# Nanobody mutations against a Shewanella NIPSNAP domain protein

The target was a NIPSNAP domain-containing protein from Shewanella, possibly a single domain of it.

Target sequence: MNVTCHVKYIINPDMIEEFEHYAQLWIPLVEKFGGQHHGYFLPSEGANDIALALFSFPSLADYETYRNESANDADCLAAFDYAKKHKFILRYERNFMRPILN

Starting nanobody: QVQLVETGGGLVQAGGSLRLSCVASGGIFSNIDLGWFRQAPGKERDFVAGIFWSNNFAYYQDSVKGRFTISRDNAKNTVYLQMNSLKPEDTAVYYCKAEIFDLDEDFEFELVWGRGTLVTVSS

Backbone model:
């Protein structure tokens, strides 16, 4: 795994449970397409509206293949529809990072 | 609803440059991530470059780093690919891709491809 995608979410703090369900859907979906998911990190103490996700792929090309294939995958579309219904994501930002993992 | 049209392809000698443009129409969404892919004859479509809307971070396939630059002009709803130091192996049909996740209206996820523009690099 040579690239890690870091996703920072600003979420509606009244809908943490819905965001948690969304996160639980995506962990196995990223792995379905060859990613290694490192988990979601939800508000606990401090800010009540920040969540993080970290997952890795062998390359940027493998990440892009995942995104392209997810657009036609029934499980991924259902997860996107769940987010559409509940509107718990207010903003998000992605960065690619070089992993150092043991 | 969103449509993508690529222009700027053509024939160029090795070492030359081309600038591709991709104009998005049919709406502008706050969370449109854009990218360029290419497909050589008999090959699968391959990633070239991408740019995130949220932070304007550009990222590149290793084989094009330092030679290609992706950029966007939001006022014109346009993404560009500046291709320098072109090589015969860059010969392909180049496709623009938009990944749309509309947070403000319908929260609709949509992936849209352009029709492509041919780039031929002669030796």
């Amino acid at each position: 795994m040579n690239v890690t995608c870091h996703v920072k979410y600003i979420i509606n703090p009244d809908m943490i449970e819905e965001f948690e369900h969304y996160a639980q859907l995506w962990i196995p979906l990223v792995e379905k397409f060859g990613g290694q998911h490192h988990g979601y990190f939800l508000p606990s103490e401090g800010a009540n509206d920040i969540a993080l996700a970290l997952f890795s792929f062998p390359s940027l090309a493998d990440y892009e293949t995942y995104r392209n294939e997810s657009a036609n995958d029934a499980d991924c579309l259902a997860a996107f529809d769940y987010a559409k219904k509940h509107k718990f994501i207010l903003r998000y930002e992605r960065n690619f990072m070089r992993p150092i993992l043991n | 609803q969103v449509q993508l049209v690529e222009t700027g392809g053509g024939l160029v000698q090795a070492g030359g440059s081309l600038r591709l443009s991709c104009v998005a129409s049919g709406g502008i969404f706050s969370n449109i991530d854009l990218g360029w892919f290419r497909q050589a004859p008999g090959k699968e479509r391959d990633f070239v470059a991408g740019i995130f809307w949220s932070n304007n971070f550009a990222y590149y396939q290793d084989s094009v780093k330092g030679r290609f630059t992706i950029s966007r002009d939001n006022a014109k709803n346009t993404v560009y690919l500046q291709m320098n130091s072109l090589k015969p192996e860059d010969t392909a049909v180049y496709y623009c891709k938009a990944e749309i996740f509309d947070l403000d209206e319908d929260f609709e996820f949509e992936l849209v491809w352009g029709r492509g523009t041919l780039v031929t690099v002669s030796s």

The site spanned helices and a neighboring strand of the target, mixing nonpolar residues (Leu60, Ala71, Phe80, Ile89, Phe96) with charged ones (Glu64, Arg67, Lys84, Arg94). All structures and outcomes here were predicted, not measured. Numbering runs sequentially along each chain and follows no antibody scheme. Each variant was built from, and compared with, the best design so far, called the parent.

## L103W

L103W, in CDR3, left the modelled interface about as good as before. Leucine lay against target Ile89 and Tyr92, and tryptophan also reached Ala83, to no evident benefit. Leucine was retained.

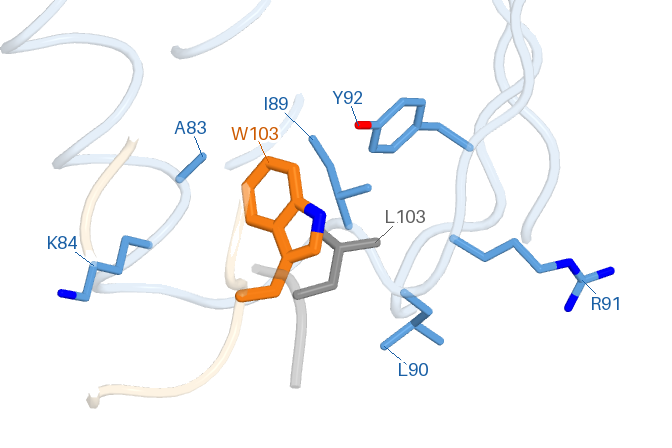
L103W, with the old side chain gray, the new one orange, and target residues including Ala83, Ile89 and Tyr92 blue. In every panel, a dashed line is a polar contact in that particular model; the discussion ignores those that don't recur across predictions.

## Y59F, D106K and F109V

Combining Y59F in CDR2 with D106K and F109V in CDR3 was predicted to diminish binding greatly. Without its hydroxyl, binder residue 59 lost a hydrogen bond to target Glu64. The small valine kept target Phe80 but gave up Ala71, while the new lysine lay against the target's like-charged Lys84. Any of these could have contributed.

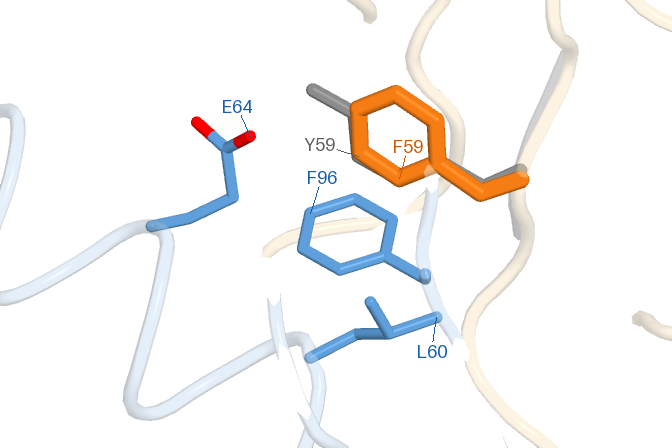
Y59F beside target Leu60, Glu64 and Phe96.

## L103F

The L103F variant roughly matched the parent in silico and was not kept. Phenylalanine met target Ile89 and Tyr92 just as leucine had. Given the tryptophan result, this position seemed to tolerate various large nonpolar side chains.

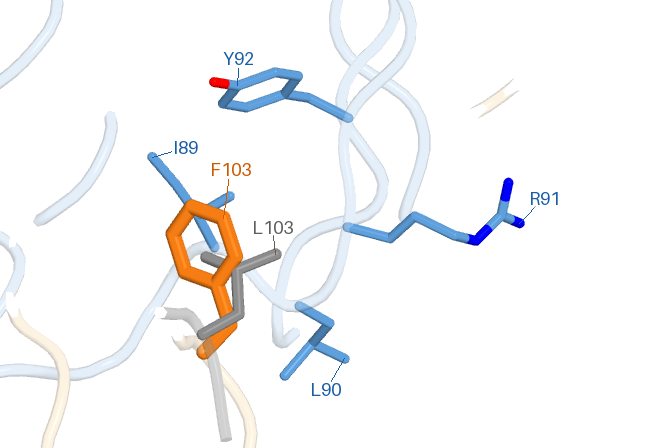
L103F beside target Ile89 and Tyr92.

## L111K

With L111K in CDR3, the modelled interface deteriorated sharply. Leucine had rested on target Asn68 and Ala71, whereas the variant could not be placed reliably. A positive charge may be unwelcome against alanine's methyl group and near target Arg67.

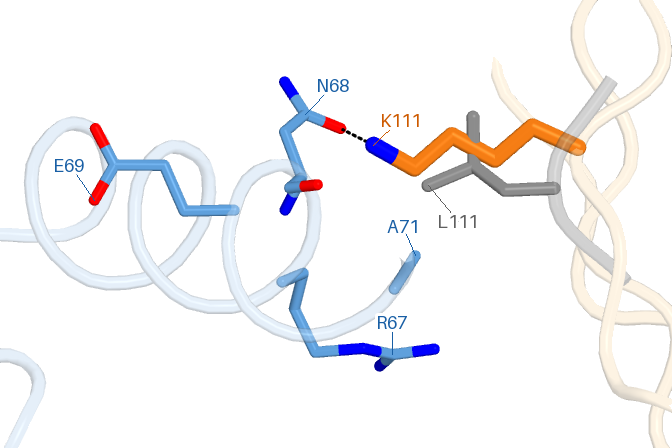
L111K with target Arg67, Asn68 and Ala71.

## E99R, D106P and L111N

The CDR3 mutations E99R, D106P and L111N together underperformed badly in silico. Binder Glu99 had formed salt bridges with target Arg67 and Arg94; in a shifted pose, arginine paired with Glu64 instead. Proline settled against target Tyr9, Ile89 and Tyr92, and asparagine found no lasting partner. Binder Asp33 also lost its bridge to Arg94, suggesting broadly disrupted charge pairing.

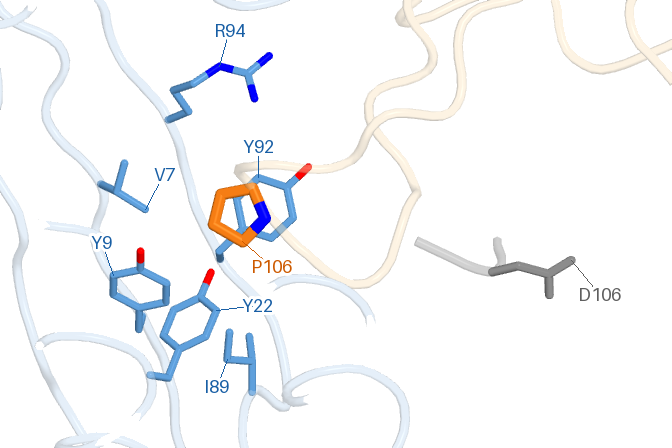
D106P near target Tyr9, Ile89, Tyr92 and Arg94, with the parent superimposed on the new pose.

## N55S, F57M and Y59S

Changing CDR2 with N55S, F57M and Y59S was predicted to diminish binding severely, and no dependable pose emerged. Binder Asn55 had hydrogen-bonded to target Glu93, Asn95 and the Arg94 backbone, and binder Tyr59 had covered Leu60 and Phe96. The replaced phenylalanine had only grazed the strand. The serines were perhaps too short to preserve those interactions.

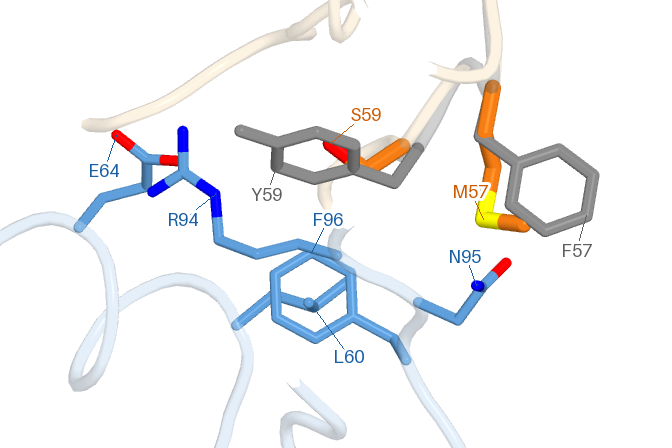
Y59S and F57M overlaid on the parent's pose, near target Leu60, Glu64 and Phe96.

## F107Y

F107Y, in CDR3, outperformed the parent in silico and became the new parent. The ring still lay on target Ala83 and Lys84, but now also met Lys87 and Ile89 and hydrogen-bonded to the Ile89 backbone. The added hydroxyl probably anchored CDR3 to this target loop without sacrificing aromatic packing.

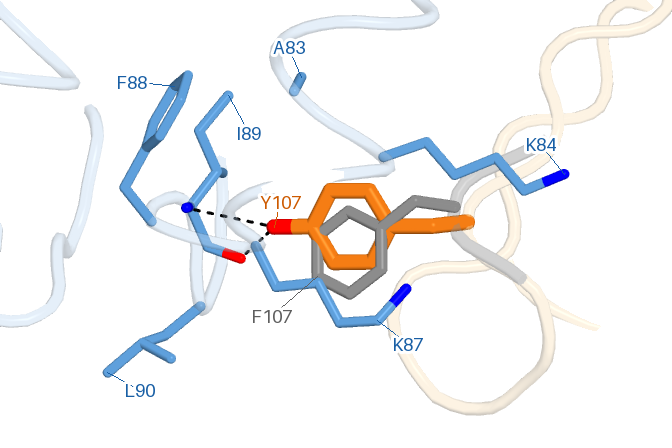
F107Y among target Ala83, Lys84, Lys87 and Ile89.

## F52W

The modelled interface deteriorated with F52W in CDR2. Tryptophan kept phenylalanine's contacts with target Arg94 and Phe96 and added Asn95, so the contacts alone did not explain the decline.

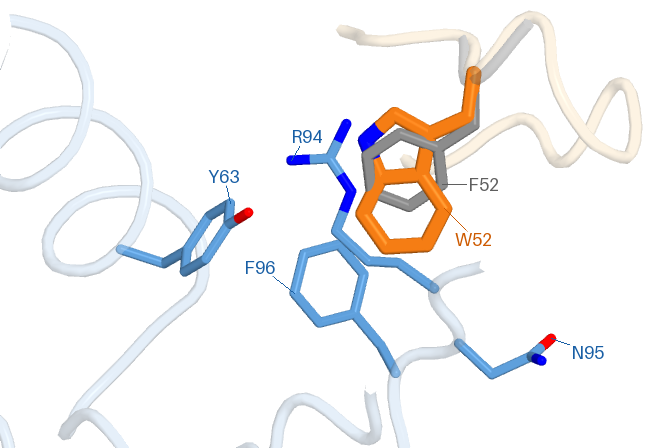
F52W beside target Arg94, Asn95 and Phe96.

## Y59H

Y59H underperformed by a wide margin in silico. Histidine still hydrogen-bonded to target Glu64 but no longer touched Phe96, and binder Ser54 and Asn55 lost interactions with target Glu93. The smaller ring may have satisfied Glu64 only by displacing CDR2.

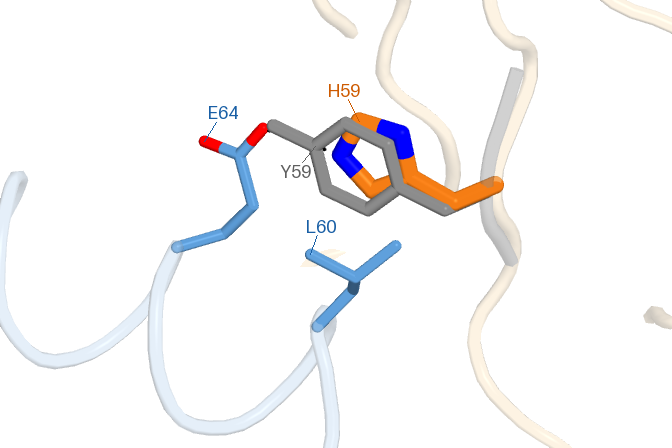
Y59H near target Leu60 and Glu64, with the parent superimposed on the new pose.

## F52D, Y107R and F109Y

Together, F52D, Y107R and F109Y left predicted binding about level and were not adopted. Arginine merely brushed target Lys84, giving up the tyrosine's hold on the loop. Meanwhile, aspartate formed a salt bridge with target Arg94, and binder Tyr109 extended to target Leu77. Gains and losses may have cancelled.

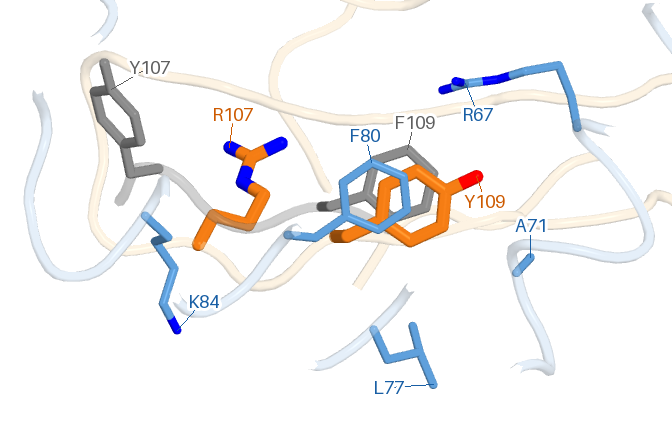
Y107R and F109Y near target Leu77, Phe80 and Lys84, with the parent superimposed on the new pose.

## D33Q, E99Q and L111M

D33Q in CDR1, joined by E99Q and L111M, was predicted to diminish binding greatly, leaving the pose uncertain. The parent's acids had paired with target Arg94 and Arg67, and neutral glutamine cannot form salt bridges. That is a plausible cause, though the methionine's effect was not separated out.

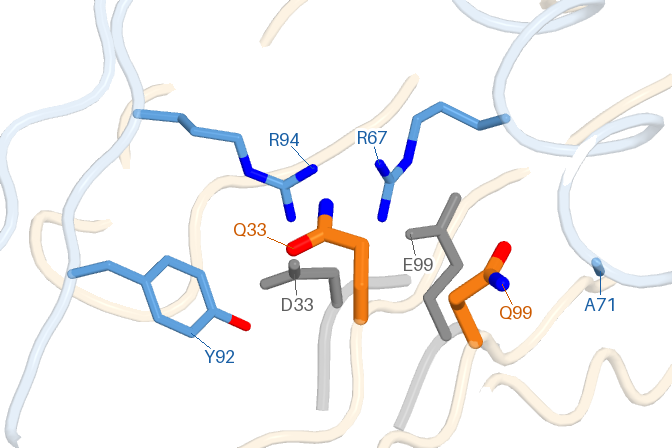
E99Q and D33Q overlaid on the parent's pose, near target Arg67 and Arg94.

## I32L, A58T and F101W

A variant carrying I32L, A58T and F101W performed much like the parent in silico and was set aside. Binder positions 32 (CDR1) and 58 (CDR2) made no persistent target contact before or after. In CDR3, phenylalanine had touched target Tyr92, and tryptophan added Phe80, Ala83 and Ile89, yet the combination brought no net gain.

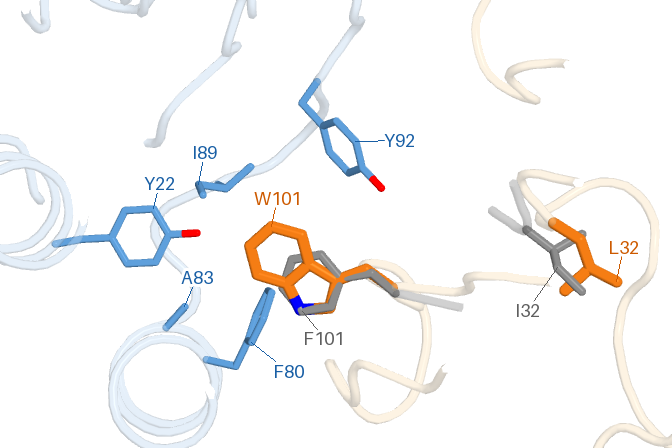
F101W and I32L, with target Phe80, Ala83, Ile89 and Tyr92.

## Y59K

Y59K made the modelled interface deteriorate steeply. Lysine still reached target Leu60 and Phe96 and formed a salt bridge with Glu64, while binder Asn55 lost its hydrogen bond to target Glu93. A flexible chain apparently could not replace a rigid, hydroxyl-tipped ring, even with a complementary charge.

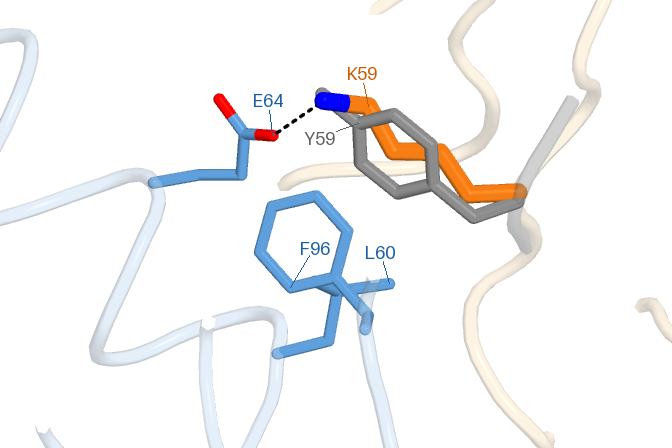
Y59K beside target Leu60, Glu64 and Phe96.

## F52D, D106Q and Y107I

The combination of F52D, D106Q and Y107I strongly underperformed in silico. Aspartate again paired with target Arg94, and glutamine met Lys87, but isoleucine made no stable contact. Binder Leu103 also came away from target Arg91 and Tyr92, suggesting that this stretch of CDR3 had loosened.

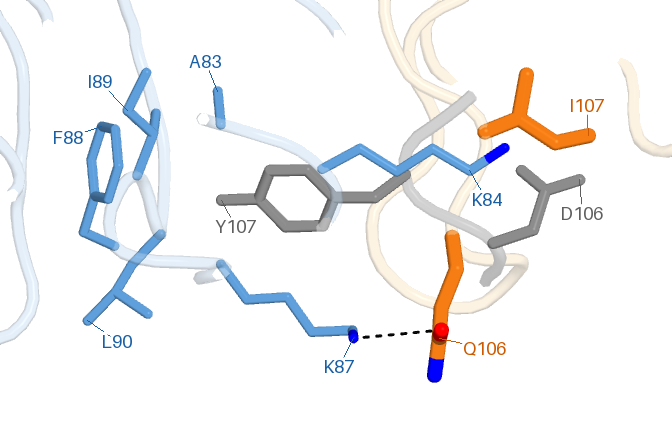
Y107I and D106Q near target Lys84, Lys87 and Ile89.

## S54R, K97Q and Y107V

With S54R, K97Q and Y107V, the modelled interface deteriorated drastically, and no trustworthy pose remained. Binder Ser54 had touched target Glu93, and Lys97 in CDR3 had made a salt bridge to target Glu64 and a hydrogen bond to Asn68. Added bulk, the lost lysine charge and the missing tyrosine were all possible causes.

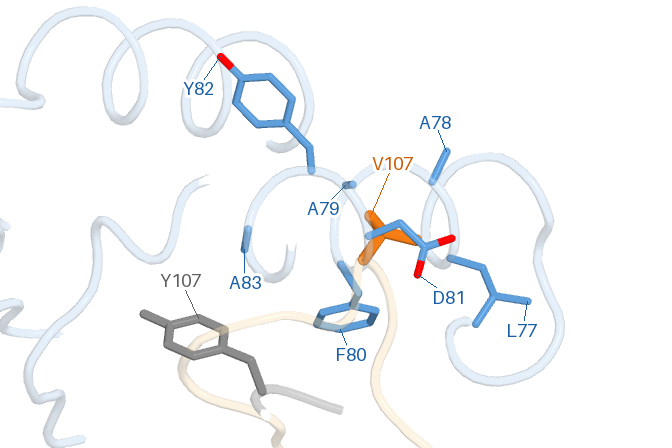
Y107V overlaid on the parent's pose, with target Leu77 through Ala83.

## L111F

L111F was predicted to diminish binding. Leucine touched target Ala71 in this parent, and phenylalanine spread onto Arg67 and Asn68 as well. Binder Glu99 lost its packing against Arg67, so the ring may have crowded that charged pair.

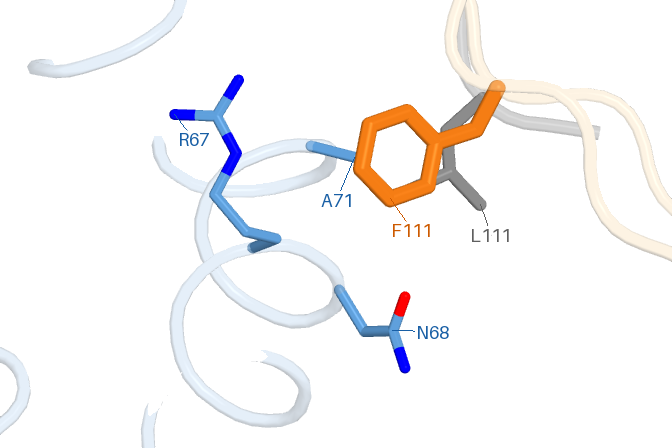
L111F beside target Arg67, Asn68 and Ala71.

## E99R

On its own, E99R underperformed heavily in silico and gave no reliable placement. It reversed the charge of a residue that had formed a salt bridge with target Arg67. Repulsion from Arg67 and nearby Arg94 was a likely explanation.

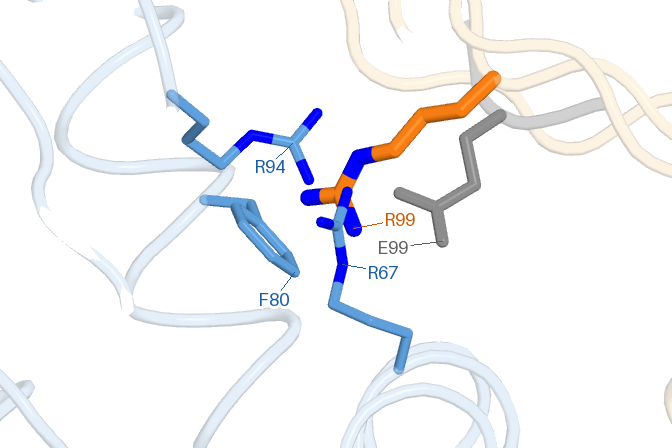
E99R with target Arg67, Phe80 and Arg94.

## F52T, F57L and E99D

The modelled interface deteriorated greatly under F52T, F57L and E99D. Threonine lost the ring's contacts with target Arg94 and Phe96, while leucine touched Asn95 and Phe96. The shorter aspartate kept the salt bridge to target Arg67 but no longer lay against it. Reduced packing at binder position 52, 99 or both may have been responsible.

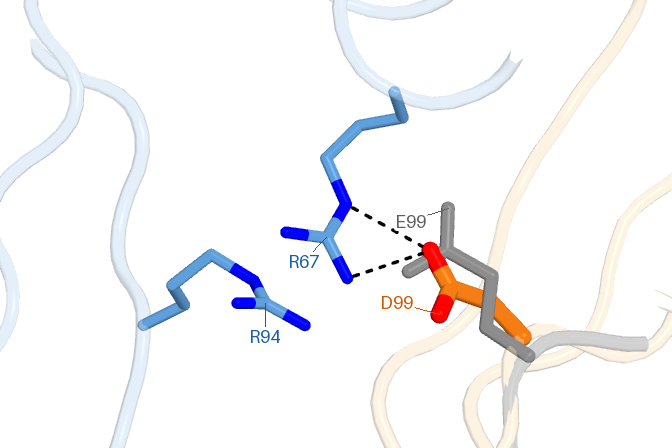
E99D beside target Arg67 and Arg94.

## I32M, W53G and F101W

I32M, W53G and F101W were together predicted to boost binding and were carried forward. Binder positions 32 and 53 (CDR2) had no lasting target contact in either design. Trp101 again extended from target Tyr92 to Phe80, Ala83 and Ile89. The same contacts had brought no gain alongside I32L and A58T, so the accompanying mutations probably mattered, perhaps through loop shape.

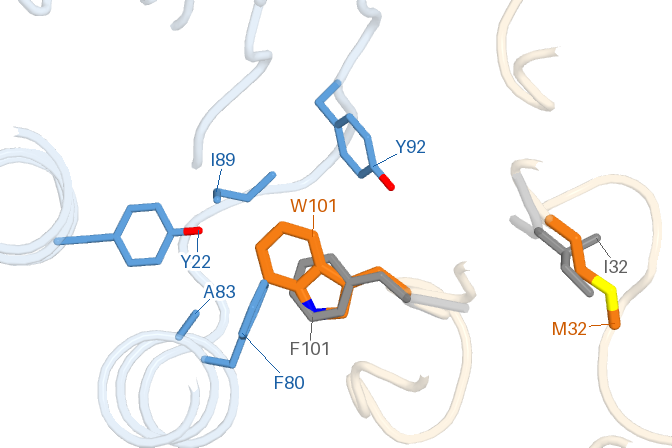
F101W and I32M, with target Phe80, Ala83, Ile89 and Tyr92.

## Final design: I32M, W53G, F101W and F107Y

The best design far outperformed the starting nanobody in silico, and its interface was predicted with confidence.

Final sequence: QVQLVETGGGLVQAGGSLRLSCVASGGIFSNMDLGWFRQAPGKERDFVAGIFGSNNFAYYQDSVKGRFTISRDNAKNTVYLQMNSLKPEDTAVYYCKAEIWDLDEDYEFELVWGRGTLVTVSS

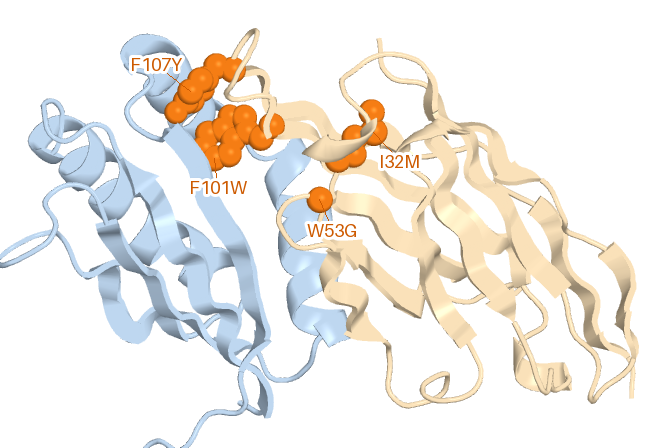
The final complex, with the target pale blue, the binder pale orange and side chains that differ from the start as orange spheres.

## What the target wants from a binder

The predictions favored tyrosine at binder positions 59 and 107, each combining ring packing with a hydrogen bond, to target Glu64 and the Ile89 backbone respectively. They also favored complementary charges: binder Asp33 and Glu99 facing target Arg94 and Arg67, and binder Lys97 facing Glu64. Of these charged positions, only 99 was mutated alone.

Large nonpolar side chains at binder positions 101 and 103 suited the target patch around Ile89 and Tyr92, with Trp101 faring best alongside Met32 and Gly53. The best design also kept its own Phe52 and Asn55 on the target strand, and Phe109, Leu111 and framework Phe37, Phe47 and Trp113 on the helices.

The models argued against positive charge at binder positions 99 and 111, against replacing Tyr59, and against extra bulk at 52 or 111. A larger side chain that touched more of the target did not reliably improve predicted binding.